# Designing a minibinder for an FMN reductase-like domain

The surface covered by this binder consists of two β-strands and the helices and loops around them. It belongs to an NADPH-dependent FMN reductase-like domain-containing protein from Actinomycetes.

Target sequence, possibly a single domain of the protein: MLACTTRPGALGPAVARWLIDTIAPRAAELGVELVPVALGDLDLPFLDEEEHPSSGVYRHEHTRRWSAIVEAADGFVAVTPEYNYGMPAVLKNALDYLSREWAWKPIGFVSYGNTSAGTRSVQHAKQVVTTLRLVPLGATVAIRIADAVEHGRLRPDPARDAAGVGLLDELVRLCHALRPMRERVRAGTPSGPLPGSYARQLTPDDAPEVTVLQRCC

Starting minibinder, 69 residues: DDDDDADDLFDRFMEYVRRRRDDDDDGDLDDLLRFGALFLIKLRDSDNSAAFRKAIADYFKSIFRLRRR

The two are predicted to dock like this:
Amino acid sequence: MLACTTRPGALGPAVARWLIDTIAPRAAELGVELVPVALGDLDLPFLDEEEHPSSGVYRHEHTRRWSAIVEAADGFVAVTPEYNYGMPAVLKNALDYLSREWAWKPIGFVSYGNTSAGTRSVQHAKQVVTTLRLVPLGATVAIRIADAVEHGRLRPDPARDAAGVGLLDELVRLCHALRPMRERVRAGTPSGPLPGSYARQLTPDDAPEVTVLQRCC
Amino acid sequence: DDDDDADDLFDRFMEYVRRRRDDDDDGDLDDLLRFGALFLIKLRDSDNSAAFRKAIADYFKSIFRLRRR
């Protein structure tokens, strides 16, 4: 008698538990706090802010709460399945809600899935996070369900554990490297969108009388 | 003081996370994590560590409706 799930999302708890158990001792050694947040707990509706997040004008309490969390964090690890070659809608929505709060912070990816081990979800997410000026790590962990799961739990795997610890080490090193950059930008940055890319963009308000070209995302 | 209250709520949130990590049969945790998780990283020596703890405390209070009776 065998009940077995192969759906990527059903393994999220096992992957998250594995990651916590694997990296928490190293996080303590490195002097960092590690706070996991289930994406289903964010209580964020589909994006409902009237202003583009680059404006910094947030009208809803759920947005201001999310903004405060992300603004105060130094870095992130996303644990993500792959749904239809892409990231879960809740992750995309959480990313889309904010703008400058993400900038110059590192993000690492732990993915899981069937044949691709969730790596297409990570490639999709990397496109999104780079426009938000998050800095994705080179290090990743990719978990193929068929190789890794036994009886609903992750099979012990010292190489996977070492990869998880190595991901945290790289993340923390990048947190330190980027923090002075954020401090310099905050000291000198006026309110409004971050500069750094140029594209002709549709804006609600595109009749500037200033000769300076605006850059929008 | 708001900072002291925020530290207490932060500690309660971390205990909540720990208990859910240790409990294999918590169906509510399983439902919430099937869409993935975001692990927040905070350098303890940074200037805004109190703001981070307060933001987590406010999140915990708001999302999980923790009320002491």

Every structure and outcome here is a prediction about the interface, untested by experiment.

The binder's single strand, residues 37 to 43, pairs with both target strands through backbone hydrogen bonds, and its three helices cover the neighboring surface. Each variant is compared with the parent, the best design so far, and its mutations are kept only if it comes out ahead. Target residues are always marked as such; all others are the binder's.

## The strand and the flanking helices

The variant Arg21Gln, Asp24Val and Leu38Lys is far less likely to bind, by the model. In the parent, Arg21 and Asp24 form salt bridges with target Asp21 and Arg153, while strand residue Leu38 sits among target Trp66, Phe76, Ala78 and Trp102. Burying lysine in that nonpolar pocket is plausibly costly, but the variant has no reliable pose, and removing the salt bridges may matter too.

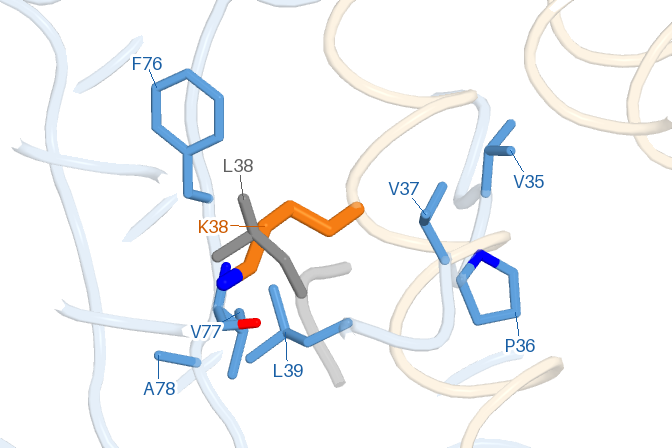
Leu38Lys overlaid on the parent's pose near target Val37, Phe76 and Ala78, with the old side chain gray, the new one orange and target residues blue. The close-ups each come from a single predicted structure, whose polar contacts are dashed; some don't hold up in repeat predictions, and the text doesn't count them.

Phe10Met, Ser46Asp, Phe52Leu and Tyr59Pro together come out behind in the prediction, again without a dependable pose. Loop residue Ser46 only grazes the target, but the parent's Phe10 (helix 1) and Phe52 (helix 3) both cover target Val35, and Tyr59 lies against target Val37, Asp41 and Ile69. Losing these rings, or putting proline into helix 3, could be responsible.

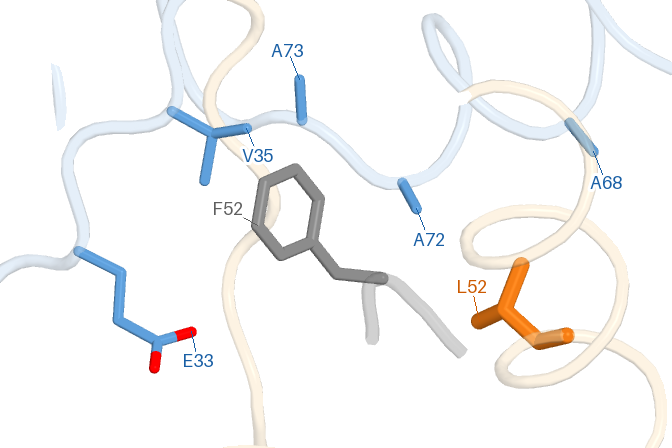
Phe52Leu overlaid on the parent's pose beside target Val35, Ala72 and Ala73.

Combining Asp30Phe, Leu38Ile and Leu40Ala is computed to be favorable, and this variant becomes the parent. In helix 2, Phe30 keeps the contact with target Pro13 and adds target Arg17. Ile38 stays against target Trp66 and Phe76, exchanging target Ala78 and Trp102 for target Leu39 and Leu91. Ala40 gives up leucine's packing but retains its backbone bond to target Val35. The gain cannot be assigned to any one mutation.

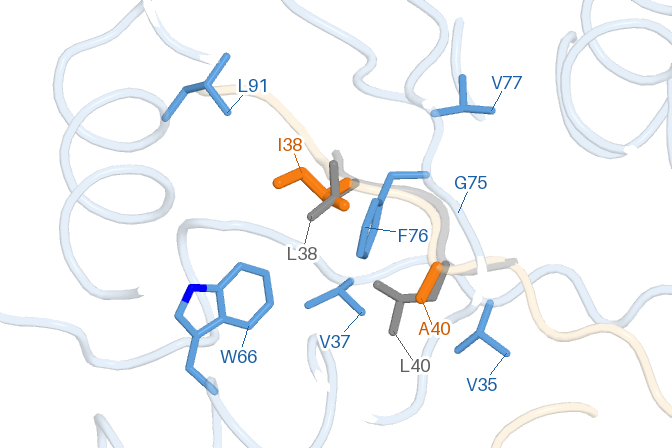
Leu38Ile and Leu40Ala among target Val35, Val37, Trp66, Phe76 and Leu91.

On its own, Phe52Leu comes out far behind in the prediction. Phenylalanine spans target Val35, Ala72 and Ala73, whereas the leucine variant cannot be placed with confidence. These small side chains probably need a broad ring to cover them.

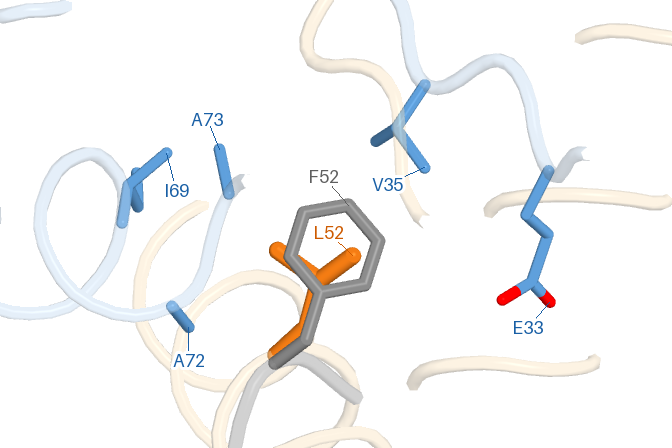
Phe52Leu near target Val35, Ile69, Ala72 and Ala73.

## The loop after helix 2, the strand and helix 3

Arg34Gly makes the design more likely to bind, by the model, and is carried forward. Arginine touches target Gly9 and bonds through its backbone to target Tyr83; glycine bonds to target Tyr112 instead. Neighboring Leu33 moves from target Pro13 to target Ala16 and Pro36. Glycine's backbone freedom may ease the turn into the strand.

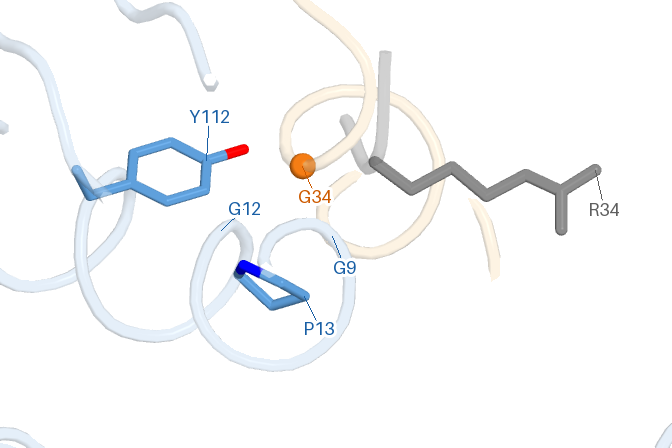
Arg34Gly with target Gly9, Pro13 and Tyr112.

The set Met14Phe, Phe39Tyr, Ala55Met and Leu66Trp is computed to be strongly unfavorable. Each mutation enlarges a side chain already in contact: Met14 with target Val35, Ala55 with target Ala68 and Ile69, Leu66 with target Asp43, and Phe39 with a nonpolar pocket including target Ile20, Leu34 and Val77. Crowding or a buried hydroxyl could be the cause, though no trustworthy pose is available to check.

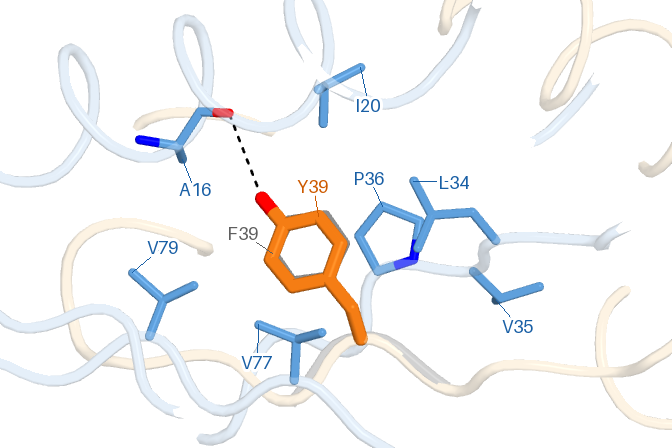
Phe39Tyr among target Ile20, Leu34, Val77 and Val79.

Ile41Thr, farther along the strand, comes out behind in the prediction. Threonine preserves the backbone pairing and adds a hydrogen bond to target Gly75, but loses isoleucine's packing against target Leu34 and Phe76. Nonpolar bulk appears to be worth more here than the extra bond.

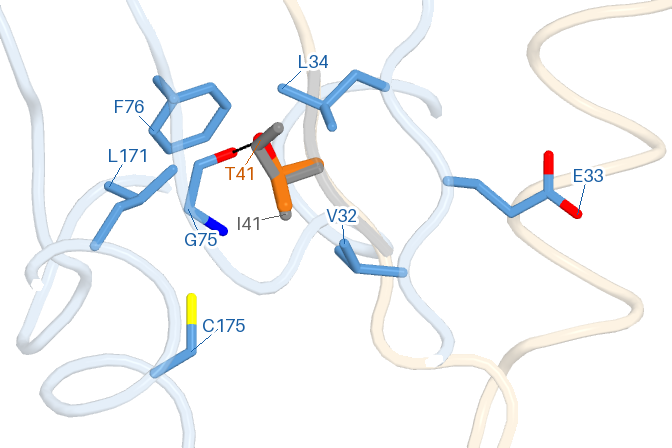
Ile41Thr beside target Leu34, Gly75, Phe76 and Leu171.

With Arg21Asn, Ala37Val and Tyr59Arg, binding is far less likely, by the model. Asn21 reduces the salt bridge with target Asp21 to a hydrogen bond, and Val37 adds contact with target Pro36. Arg59 gains a salt bridge to target Asp43 but leaves target Val37, which tyrosine covers. Exposing that nonpolar spot may contribute, although the effects are not separated.

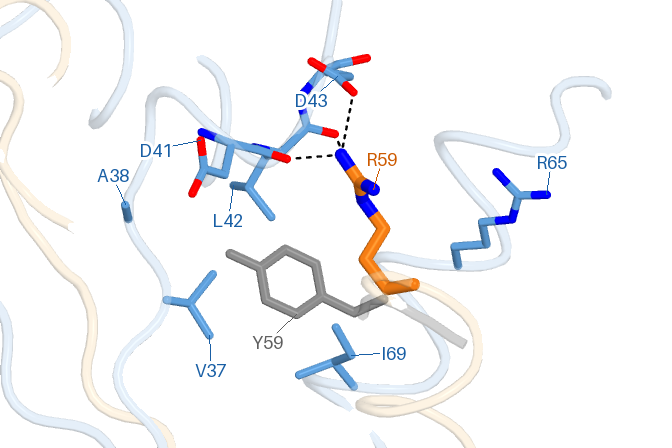
Tyr59Arg with target Val37, Asp41, Asp43 and Ile69.

Gly34Arg, Ile38Leu and Leu66Arg are jointly computed to be unfavorable. The first two restore starting residues, losing the bond to target Tyr112 and the packing against target Leu39 and Leu91. Arg66 forms salt bridges with target Asp41 and Asp43, but also approaches the like charge of target Arg65. Added salt bridges need not improve a design overall.

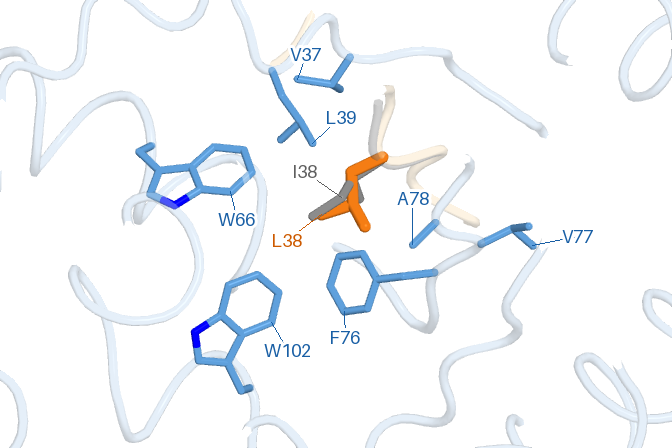
Ile38Leu among target Leu39, Trp66, Phe76, Ala78 and Trp102.

## Helices 1 and 2 and the pocket at target Ile20

A variant carrying Arg21Leu, Asp31Lys, Gly34Ala and Phe39Val comes out behind in the prediction. Leu21 loses the salt bridge to target Asp21, Lys31 finds no stable partner where aspartate brushed target Pro13, and Ala34 switches the backbone bond from target Tyr112 to target Tyr83. Val39 still touches target Ile20 and Leu34 but reaches less of the pocket than phenylalanine.

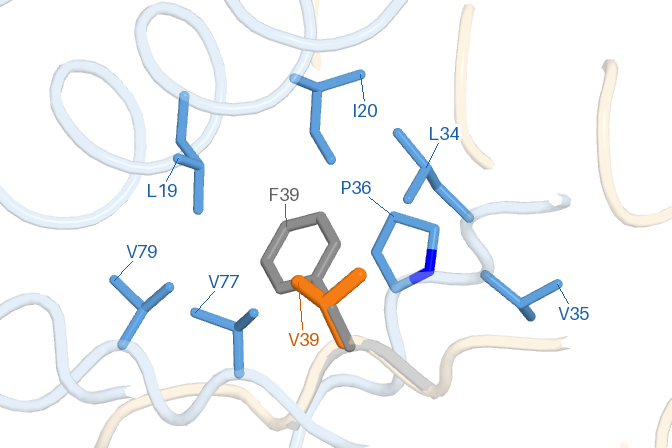
Phe39Val with target Leu19, Ile20, Leu34 and Val79.

Phe13Tyr, Arg21Met, Leu32Ala and Phe39Val come out ahead in the prediction, giving the next parent. Tyr13 stays on target Val35 and adds a hydrogen bond to the backbone of target Pro36. Met21 trades its salt bridge for wider packing over target Ala16, Arg17, Ile20 and Pro36, while Arg18 takes over the pairing with target Asp21. Ala32 makes a backbone bond to target Gly40 that leucine lacked. Since Val39 appears in both this variant and the previous one, it is tolerated, but not shown to help.

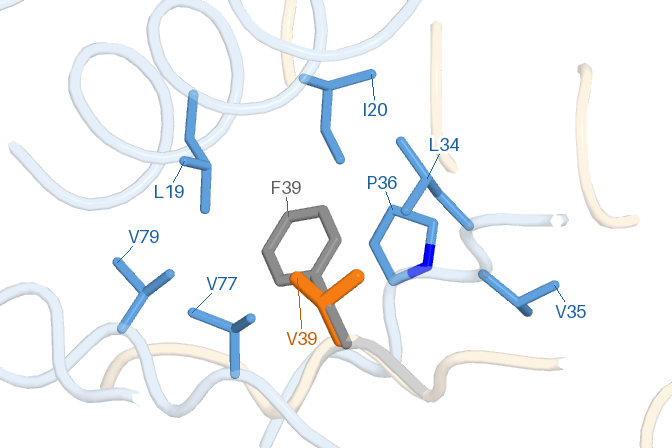
Phe39Val beside target Ile20, Leu34, Pro36 and Val77.

## The entrance to the strand

Together, Phe35Leu, Gly36Leu and Arg53Met are computed to be strongly unfavorable. Residue 35 swings from target Tyr83 and Val90 toward target Gly9, Ala10 and Pro13, while Leu36 takes up space by target Pro81, Pro88 and Val90. Ala32 loses its backbone bond, and Met53 cannot keep arginine's salt bridge to target Glu33. Either the rearranged loop or the lost charge pair could account for the drop.

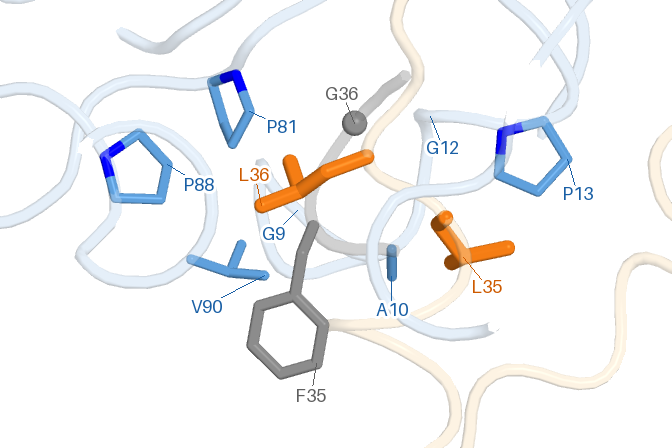
Gly36Leu and Phe35Leu near target Gly9, Pro13, Pro81, Pro88 and Val90.

Ala37Val alone comes out about level in the prediction, so alanine stays. Valine retains the backbone bond to target Val79 and adds packing against target Ala16 and Pro36, perhaps offset by the loss of Ala32's bond. This suggests that the earlier large drop involving Val37 owed more to Arg21Asn or Tyr59Arg, though the parent differed.

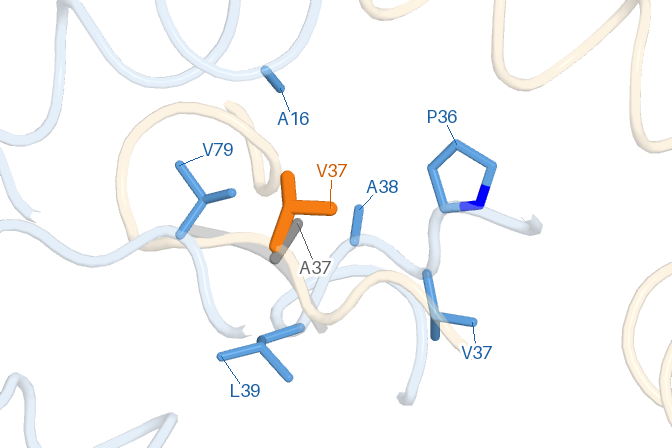
Ala37Val with target Ala16, Pro36 and Val79.

Met21Arg, Phe35Leu and Ala37Ser leave the design less likely to bind, by the model. Arg21 recovers the salt bridge to target Asp21, but Arg18 loses it, and methionine's contacts with target Ala16 and Pro36 disappear. Leu35 leaves target Tyr83 and only skims target Val90, while Ser37 simply maintains the backbone pairing. Packing seems to be surrendered for little return.

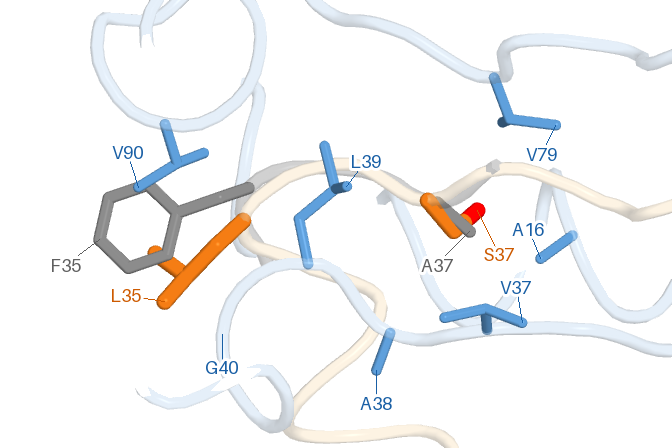
Ala37Ser and Phe35Leu near target Ala16, Val79 and Val90.

The combination Asp31Arg, Leu33Phe and Phe35Gly is computed to be favorable and becomes the parent. Where aspartate made little contact, Arg31 forms a salt bridge with target Asp41 and a hydrogen bond to the backbone of target Gly40. Phe33 adds target Gly12 to leucine's contacts. Gly35 gives up packing against target Tyr83 and Val90, but may let helix 2 settle into its new interactions.

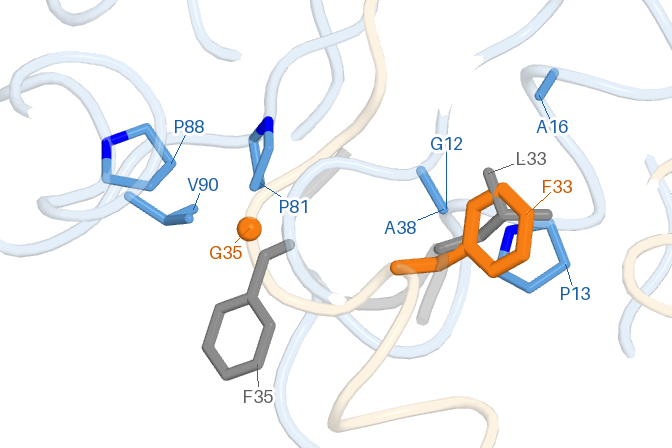
Leu33Phe and Phe35Gly with target Gly12, Pro13, Ala38 and Val90.

The single mutation Gly35Trp falls behind in the prediction. Tryptophan reaches target Gly40, Tyr83 and Val90, yet Arg31 loses its bonds to target Gly40 and Asp41. Bulk in this loop apparently costs more nearby than it gains locally.

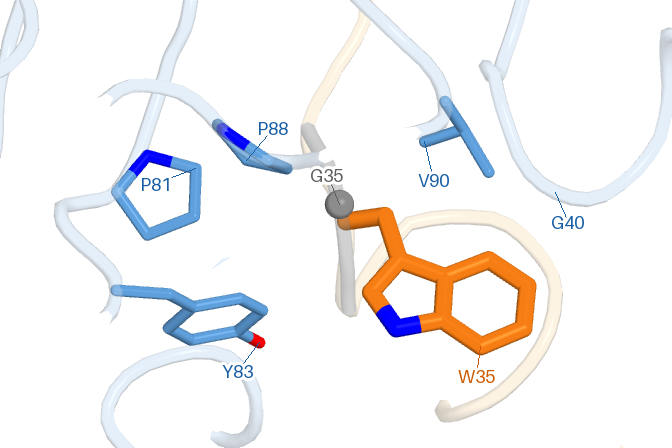
Gly35Trp beside target Gly40, Tyr83 and Val90.

## The face around target Trp66 and Ile69

Tyr59Leu is about as likely to bind as the parent, by the model, and is not kept. Leucine loses tyrosine's contacts with target Asp41 and Leu42 but still covers target Val37 and Ile69. Nonpolar cover therefore seems to be this position's main job, consistent with the setbacks of the variants containing proline or arginine here.

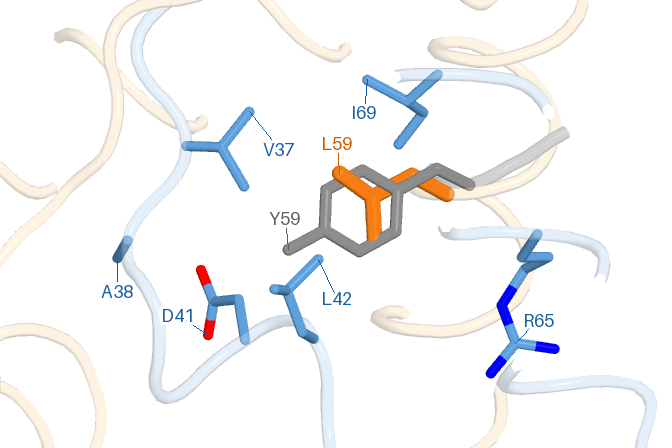
Tyr59Leu with target Val37, Asp41, Leu42 and Ile69.

Arg31Asn, Ile38Glu, Arg44Glu and Asp58Glu come out far behind in the prediction. Asn31 loses the salt bridge to target Asp41, Glu44 no longer rests against target Glu33, and residue 58 remains peripheral. Glu38 keeps its backbone bond but places a carboxylate among target Trp66, Leu91 and Trp102. As with lysine earlier, buried charge is a likely cause, though neither mutation is tested alone.

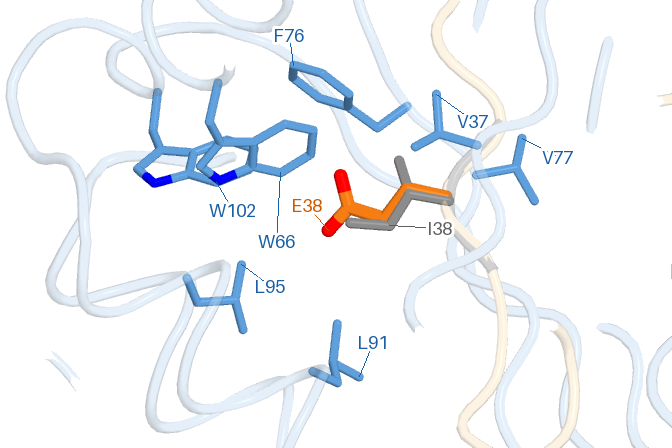
Ile38Glu among target Trp66, Phe76, Leu91 and Trp102.

## The whole interface

The best design is the parent formed by adding Asp31Arg, Leu33Phe and Phe35Gly. It also inherits Phe13Tyr, Arg21Met, Asp30Phe, Leu32Ala, Arg34Gly, Leu38Ile, Phe39Val and Leu40Ala. It comes out far ahead of the start in the prediction, with a confidently modelled interface.

Final sequence: DDDDDADDLFDRYMEYVRRRMDDDDDGDLFRAFGGGAIVAIKLRDSDNSAAFRKAIADYFKSIFRLRRR

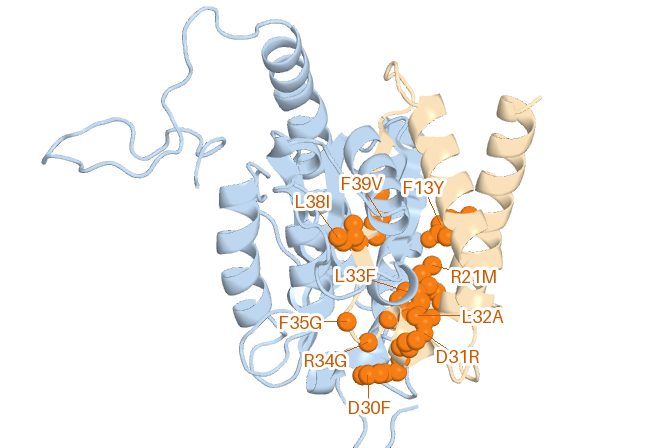
The final complex, with the target pale blue, the binder pale orange and side chains that differ from the start as orange spheres.

The predictions favor a binder strand that pairs with both target strands and offers nonpolar side chains: isoleucine at 38 toward target Trp66 and Phe76, valine or phenylalanine at 39 toward target Ile20 and Leu34, and isoleucine at 41 toward target Phe76 and Leu171. Alanine suffices at 37 and 40. On helix 3, they favor phenylalanine at 52 and either tyrosine or leucine at 59.

Before the strand, they favor glycine at 34 and 35, with Gly36 retained. Tyr13, Met21, Phe30, Ala32, Phe33 and an Arg31 paired with target Asp41 are supported only as parts of combinations. The clearest things to avoid are leucine at 52, threonine at 41 and tryptophan at 35. Combined mutations also caution against charge at 38, bulk at 36, and proline or arginine at 59.